# Designing a minibinder for a Ferroplasmaceae GTP-binding protein

The target is a GTP-binding protein from Ferroplasmaceae.

Target sequence: MVQKLIWKVTVTGKKNSGKSSIVSNAVYNTATQINSRGFIRKKVNTNFMSEDYDIDLLFLEMPYETLNQKFLSKSTFVLFVVDITDMESLQDAGKFISEYNGDMEIFLIATKSDMRYASQFWEPEISKLADKYGIVYFIYNKRDDFSGILRDIIGYALAKIYNPSK

Starting binder sequence: GEREEIKKELKKAGKKLAKGEAKVRRKGKKVLKYLNEIIDELTDEEKAEELDKLKKMIKADLSPRVMLYILTKSAEYLEKKIEERRQ

Modelled complex:
Amino acid sequence: MVQKLIWKVTVTGKKNSGKSSIVSNAVYNTATQINSRGFIRKKVNTNFMSEDYDIDLLFLEMPYETLNQKFLSKSTFVLFVVDITDMESLQDAGKFISEYNGDMEIFLIATKSDMRYASQFWEPEISKLADKYGIVYFIYNKRDDFSGILRDIIGYALAKIYNPSK
Amino acid sequence: GEREEIKKELKKAGKKLAKGEAKVRRKGKKVLKYLNEIIDELTDEEKAEELDKLKKMIKADLSPRVMLYILTKSAEYLEKKIEERRQ
């Protein structure tokens, strides 16, 4: 039996945090920028807890500074992108999470991990924020593909739908 | 019985969690230790449900991080049920 899902995924974060690179890698398995004028579509087939899923992922890139609440409210989950070289990006994540956690599933993705020498925060600070709100975070290196992170994100999202405590 | 089957599946989960990052391995050991300790406090229905979940999780070939999440949620749920009975 194959279950078909359509998931709207908002990718947000401070300007220049690496949102376009995340979307590009997630869909095309590349770190190049892509046109984000509309939804970018990816189809995924996966097995979760003995069920087969066909998931149509619709990515919408939206800067945090101009976030549209109506479009955001229709998201299945949100990827909030933070840049380790820019403390304000983490502060923006904190504000977003404090306002919207509980309304939707939020994942944190920290970019520019290859620039650790210029970092303004690192994993302890990300972990502290994430643990406070029960959020899963990822450290992304643009030299690696995003496929492992995406697979885990899908697994976490499915785990919420497939309630292990029932 | 189901007690021994649950222990067998938890051991399989432990092997898969051991392939994860250090944080996942550490938390995995703690949650598996707890689940092993509470098996005898579970009702027959809870044992059957937990065994079914464990078998499905093992078959799904999940990453260690996702597996840890599922096990942690099961432990939290079962702990709550046990505490409710103690009141």

Every structure and binding outcome here comes from prediction, and none has been measured.

## Trial 1

What happens to the starting binder with lysine in place of Ala60 and aspartate in place of Ser63?

Result: It ranks far worse, and the starting design stays. Ala60 only grazes the target's Asn47, Phe48 and Met49, while Ser63 hydrogen-bonds to the target's Asp152. The variant cannot be placed reliably. Repulsion between the aspartates is plausible, but neither mutation is tested alone.

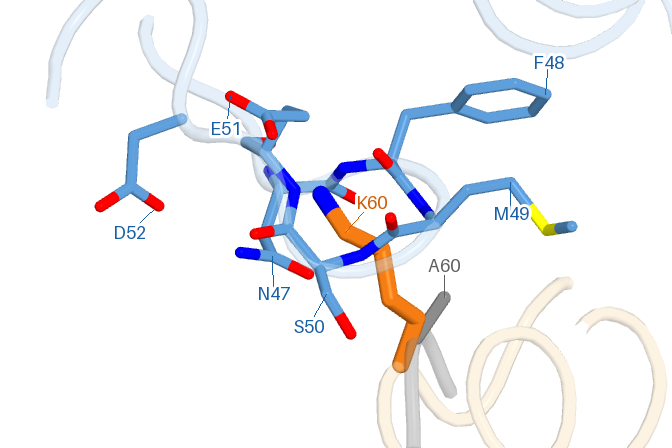
Lysine in place of Ala60, overlaid on the earlier pose near Asn47, Phe48 and Met49, with the old side chain gray, the new one orange and target residues blue. The close-ups each come from a single predicted structure, whose polar contacts are dashed; the description keeps to bonds found in a majority of the models.

## Trial 2

How does the binder fare with isoleucine in place of Lys56, tyrosine in place of Ala60 and isoleucine in place of Leu62?

Result: Predicted affinity falls sharply, so the starting design remains. Lys56 originally rests against the target's Met49, and Leu62 against its Phe48. Tyrosine may crowd the space alanine occupies, but with no reliable model of the complex, the cause is open.

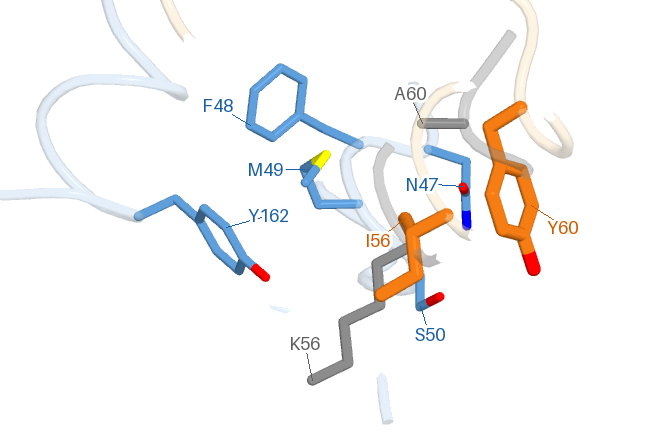
Isoleucine in place of Lys56 and tyrosine in place of Ala60, near the target's Asn47 to Ser50.

## Trial 3

What does isoleucine in place of the binder's Leu62 do alone?

Result: The design ranks better and becomes the best design so far. Both side chains lie against the target's Phe48, but binder Lys53 now meets target Met49, and binder Lys56 reaches target Ser50. Isoleucine branches closer to the backbone, which may settle this binder loop and bring the preceding helix nearer the target.

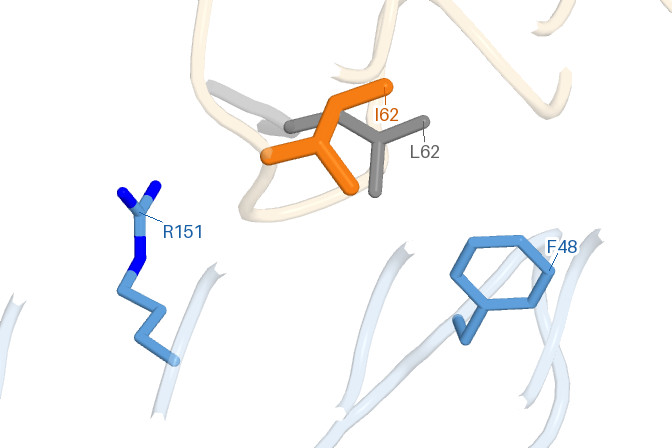
Isoleucine in place of Leu62, with the target's Phe48 and Arg151.

## Trial 4

What follows from leucine in place of Glu50, phenylalanine in place of Tyr69 and arginine in place of Lys73 in the binder?

Result: Predicted affinity rises, and all three mutations are kept. Position 50 makes no lasting contact either way. Phe69 preserves tyrosine's contacts with the target's Tyr156, Ala159 and Lys160, suggesting the hydroxyl is dispensable.

Where Lys73 has no stable partner, Arg73 hydrogen-bonds to the target backbone at Ala159 and Asn163 and lies along Pro164 and Ser165. Target Lys166 also gains a salt bridge with binder Glu49 and a backbone hydrogen bond from binder Lys53. This trial cannot divide the credit.

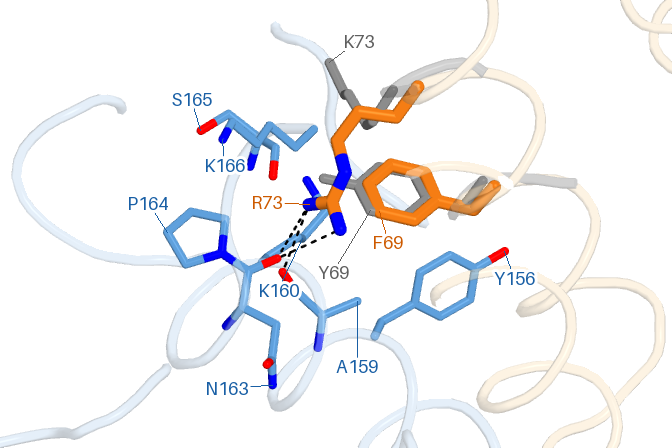
Phenylalanine in place of Tyr69 and arginine in place of Lys73, with the target's Tyr156, Ala159, Lys160 and Asn163 to Lys166.

## Trial 5

How does the binder respond to leucine in place of both Ala60 and Phe69?

Result: The predicted effect is strongly negative, and both mutations are dropped. In the best design so far, Ala60 sits against the target's Phe48, and Phe69 covers its Tyr156, Ala159 and Lys160. The variant has no dependable placement. Crowding at 60 or losing the ring at 69 could be responsible.

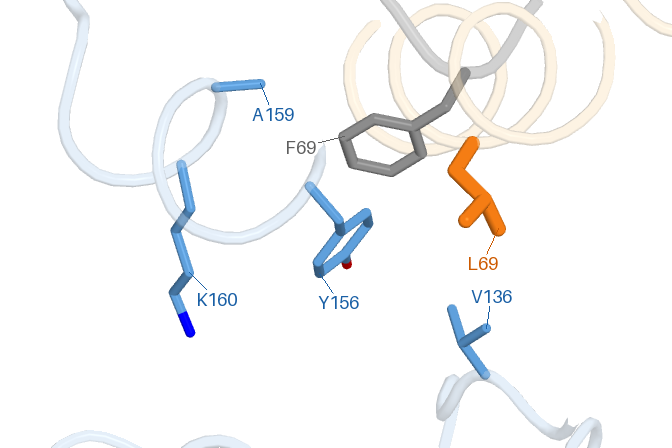
Leucine in place of Phe69, near the target's Tyr156, Ala159 and Lys160.

## Trial 6

What if the binder has glutamine in place of Arg65 and valine in place of Ile70?

Result: This pair ranks far worse and is discarded. Arg65 hydrogen-bonds to the target's Tyr137 backbone and Tyr156, and leans on its Phe138. The shorter glutamine retains only Tyr156. Val70 gives up isoleucine's contact with target Phe48 and just brushes Ala159, while binder Met57 leaves target Met49. Either shortened side chain could contribute.

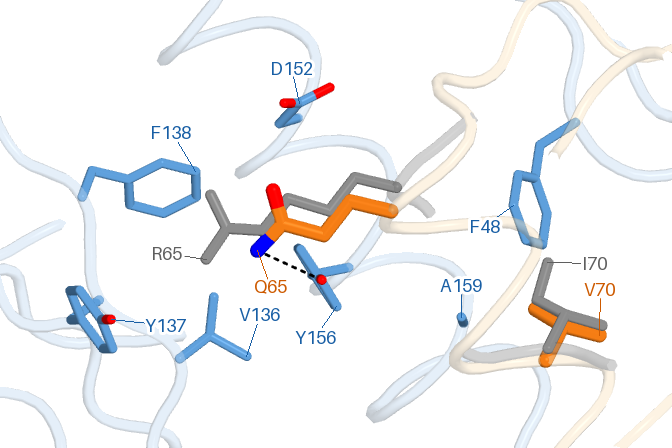
Glutamine in place of Arg65 and valine in place of Ile70, with the target's Phe48, Tyr137, Phe138, Tyr156 and Ala159.

## Trial 7

What is the effect of lysine in place of the binder's Arg73?

Result: Predicted affinity falls, so arginine stays. Lysine loses the hydrogen bonds to the target's Ala159 and Asn163 backbone and only skims Ser165. Since both residues are positive, arginine's advantage probably lies in its broad guanidinium group, which can bridge backbone carbonyls. This supports a role for Arg73 in trial 4's gain.

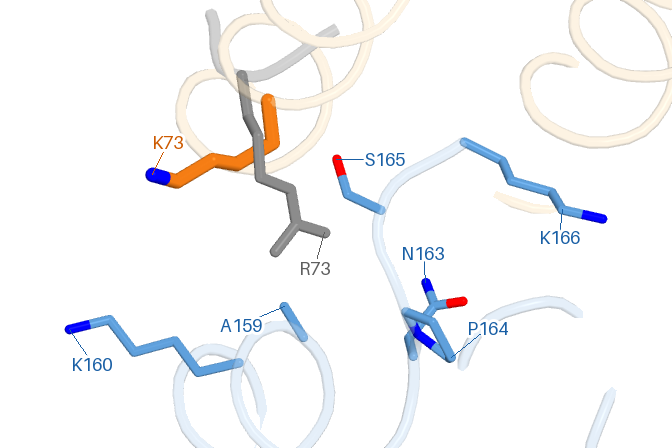
Lysine in place of Arg73, with the target's Ala159, Asn163, Pro164 and Ser165.

## Trial 8

What comes of alanine in place of the binder's Met67?

Result: The design ranks about the same, and methionine is retained. Neither residue engages the target consistently. Binder Glu49 loses its salt bridge to target Lys166, and binder Lys53 its contact with target Met49, which suggests these interactions are not essential.

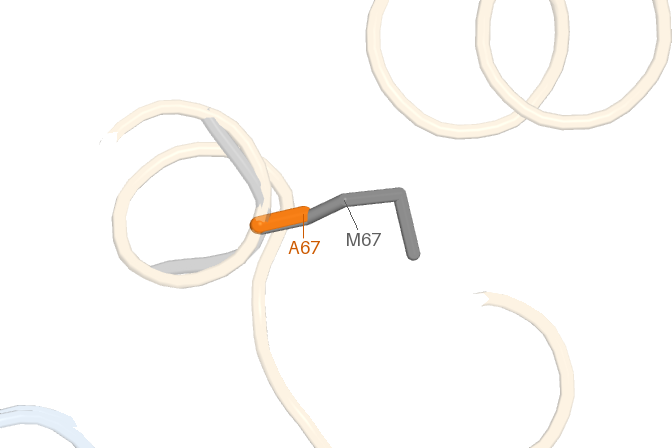
Alanine in place of Met67, with no target residue close enough to draw.

## Trial 9

How does proline in place of the binder's Glu21 affect the design?

Result: The predicted effect is neutral, and the mutation is not adopted. Neither side chain has a lasting target partner, and this binder loop apparently tolerates proline's rigid backbone.

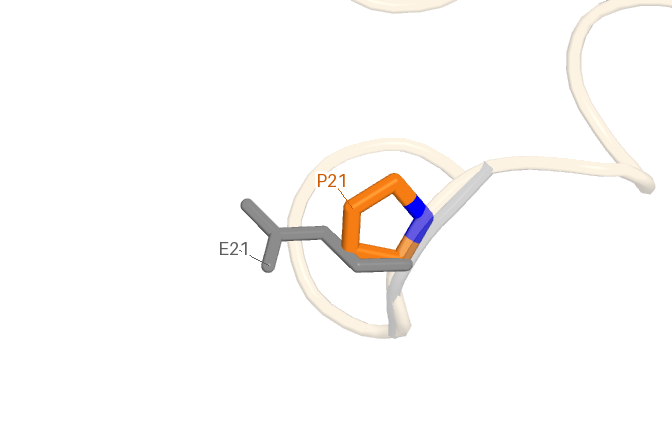
Proline in place of Glu21, with no target residue near enough to show.

## Trial 10

How does the binder fare with arginine in place of Ser63, histidine in place of Val66 and aspartate in place of Tyr77?

Result: Predicted affinity falls steeply, and none is kept. Arg63 replaces serine's hydrogen bond to target Asp152 with a salt bridge, but approaches the like-charged Arg151. His66 keeps valine's contacts with target Asp152, Gly155 and Tyr156, adding Phe48 and a hydrogen bond to the Asp152 backbone. Asp77 loses tyrosine's contact with target Lys166.

The binder shifts: its Lys23 and Lys27 pair with target Asp131, while its Glu49 and Lys53 release Lys166. The larger residues may gain their contacts at the expense of the overall fit.

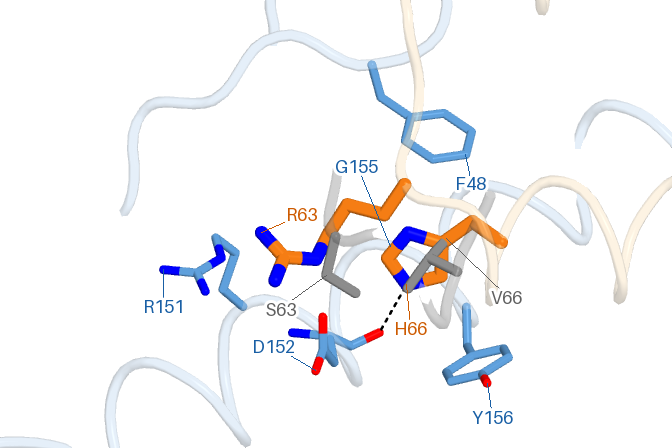
Histidine in place of Val66 and arginine in place of Ser63, with the target's Phe48, Arg151, Asp152, Gly155 and Tyr156.

## Trial 11

What happens with glutamate in place of the binder's Asp61 and leucine in place of its Arg65?

Result: The variant ranks far worse and is set aside. Asp61 makes a backbone-to-backbone hydrogen bond with target Asn47 and a salt bridge with Arg151; glutamate keeps neither, despite its matching charge. Leu65 still touches target Phe138 but cannot supply arginine's hydrogen bonds to Tyr137 and Tyr156. Both losses could matter.

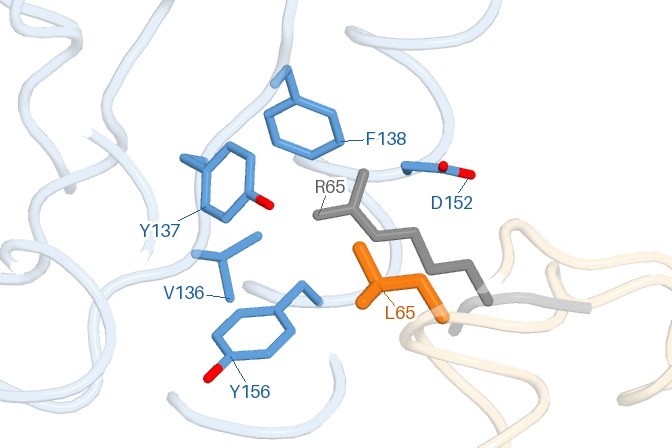
Leucine in place of Arg65, with the target's Tyr137, Phe138 and Tyr156.

## Trial 12

What do glutamate in place of Lys53 and valine in place of Ile70 do to the binder?

Result: The predicted effect is positive, making this the best design so far. Glu53 stays against target Met49 but loses lysine's contacts with Lys166. Val70 only brushes target Phe48, which isoleucine contacts firmly, and Ala159. The contacts do not explain the gain, though removing a positive charge near Lys166 might help. Valine's acceptance here points to Gln65 as the likelier problem in trial 6.

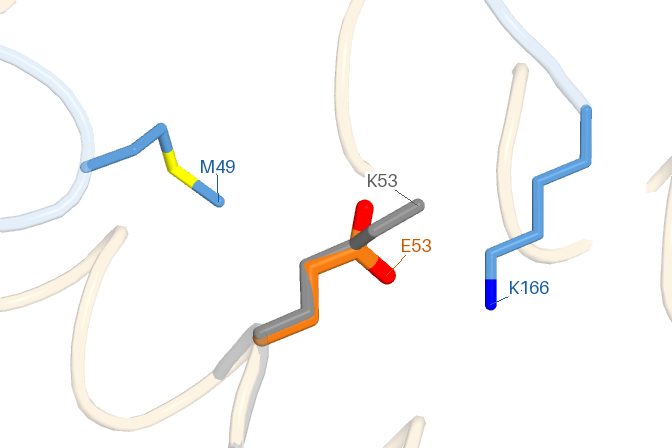
Glutamate in place of Lys53, with the target's Met49 and Lys166.

## Trial 13

What if the binder carries glutamine in place of Glu49, threonine in place of Ser63 and lysine in place of Arg73?

Result: Predicted affinity falls a long way, and all three are rejected. Gln49 loses the salt bridge to target Lys166. Thr63 preserves the hydrogen bond to target Asp152 and adds contact with Arg151. Of arginine's target contacts, Lys73 keeps only the bond to the Ala159 backbone. Trial 7 implicates lysine, but the larger drop here may involve the other mutations.

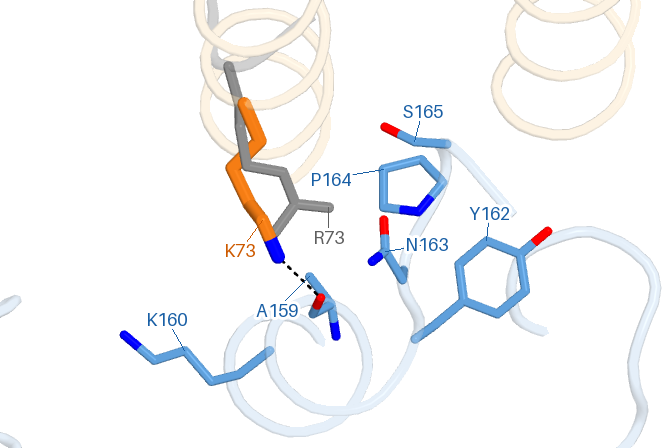
Lysine in place of Arg73, near the target's Ala159 and Asn163 to Ser165.

## Trial 14

How does the binder respond to arginine in place of Met57 and phenylalanine in place of Tyr77?

Result: It ranks far worse, so neither is carried forward. Position 57 only grazes target Met49 either way, while Phe77 loses tyrosine's contact with target Lys166. Binder Glu49, Ala60 and Asp61 also lose interactions with target Lys166, Phe48 and Asn47, respectively. The disturbance is widespread and cannot be assigned to one mutation.

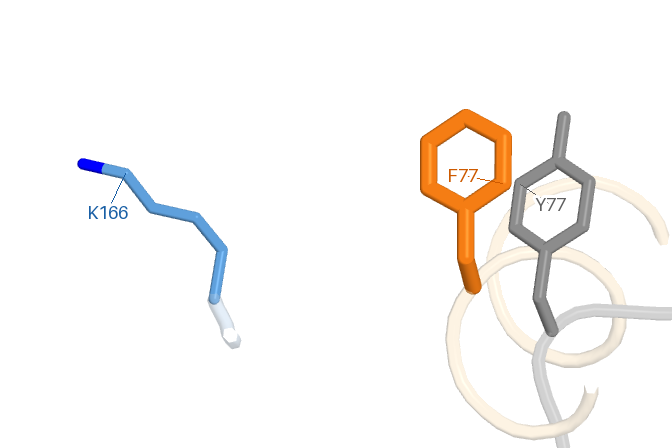
Phenylalanine in place of Tyr77, with the target's Lys166.

## Trial 15

What does leucine in place of the binder's Lys56 do?

Result: The predicted effect is large and negative, and lysine stays. Lys56 lies along the target's Met49 and Ser50; with leucine, no trustworthy arrangement of the complex emerges. A hydrophobic side chain appears insufficient here, even beside methionine.

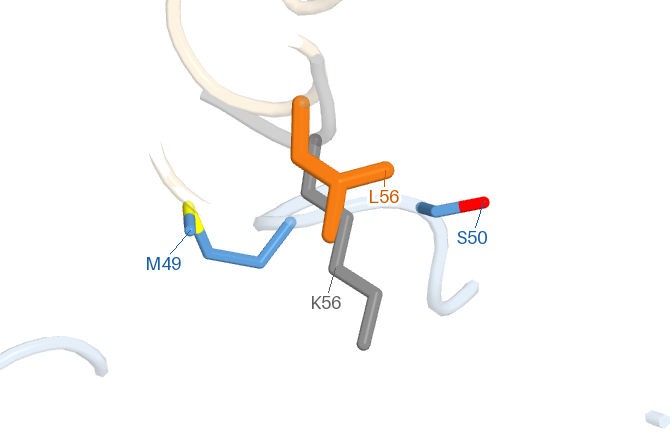
Leucine in place of Lys56, near the target's Met49 and Ser50.

## Trial 16

And what does glutamate in place of the binder's Lys56 do?

Result: Predicted affinity falls sharply, and lysine is retained. Glutamate still touches target Met49 and Ser50, but binder Ala60 leaves target Phe48 and binder Asp61 loosens its hold on target Asn47. Lysine's positive charge may suit this target loop, which continues into Glu51 and Asp52. That would also fit the leucine and isoleucine results.

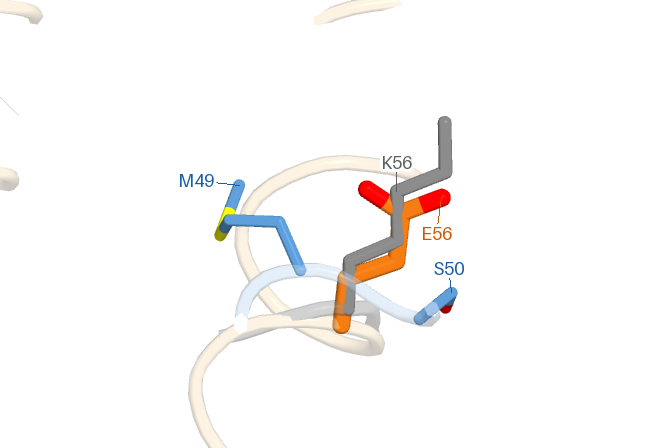
Glutamate in place of Lys56, with the target's Met49 and Ser50.

## Trial 17

What follows from asparagine in place of Glu49, lysine in place of Asp61 and proline in place of Arg73 in the binder?

Result: The combination ranks far worse and is dropped. The three positions lose their respective target partners: Lys166, Asn47, and Ala159 with Asn163 to Ser165. Proline may also distort the binder's fourth helix. A new salt bridge from binder Lys23 to target Asp131 apparently does not compensate.

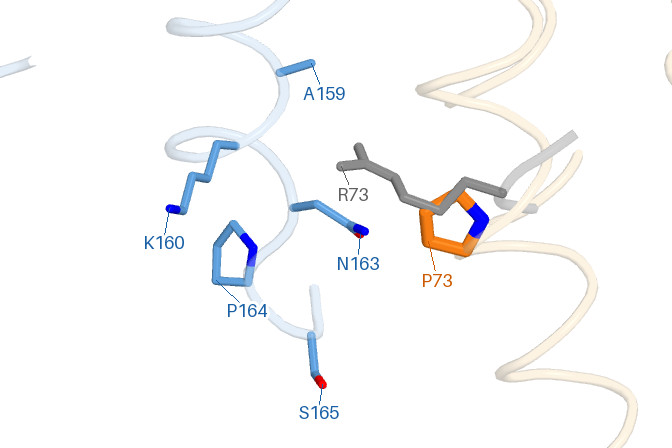
Proline in place of Arg73, near the target's Ala159 and Asn163 to Ser165.

## Trial 18

What is the effect of glycine in place of the binder's Asp61?

Result: Predicted affinity falls, so aspartate stays. Glycine loses all contact with target Asn47, even the backbone-to-backbone hydrogen bond, and binder Val66 leaves target Asp152. Glutamate and lysine also lose Asn47 in their variants, suggesting that aspartate's short polar side chain helps position the loop.

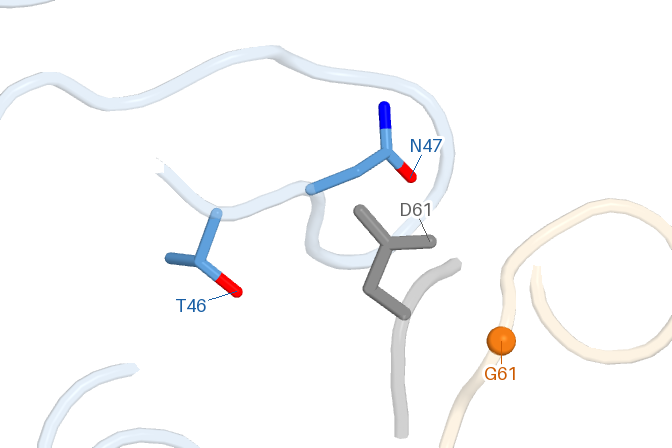
Glycine in place of Asp61, with the target's Thr46 and Asn47.

## The final design

The best design overall comes from trial 12. It ranks far better than the start and has a confidently predicted interface. It carries leucine in place of Glu50, glutamate in place of Lys53, isoleucine in place of Leu62, phenylalanine in place of Tyr69, valine in place of Ile70 and arginine in place of Lys73.

Final binder sequence: GEREEIKKELKKAGKKLAKGEAKVRRKGKKVLKYLNEIIDELTDEEKAELLDELKKMIKADISPRVMLFVLTRSAEYLEKKIEERRQ

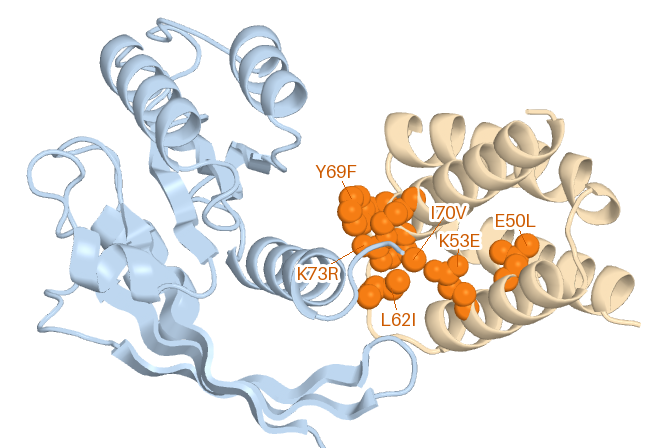
The final complex, with the target pale blue, the binder pale orange and side chains that differ from the start as orange spheres.

## What this target wants from a binder

Along the target's Asn47 to Ser50, the predictions favor binder Lys56 against Met49 and Ser50, Asp61 bonded to Asn47, and the branched Ile62 against Phe48. Along the target's final helix and tail, they favor binder Arg73 bonded to the backbone. Single mutations support each of these choices.

Combined mutations give less certain support for the rest. The favored binder has a small Ala60 by target Phe48, a small polar Ser63 by Asp152, a long Arg65 reaching Tyr137 and Tyr156, a compact Val66 by Gly155, and an aromatic ring at 69 over Tyr156, Ala159 and Lys160. Its Glu49 and Tyr77 meet target Lys166.

The predictions argue against bulk at binder positions 60, 63 and 66, hydrophobic or acidic replacements at 56, and substitutes for Asp61, Arg65 or Arg73, even ones of matching charge.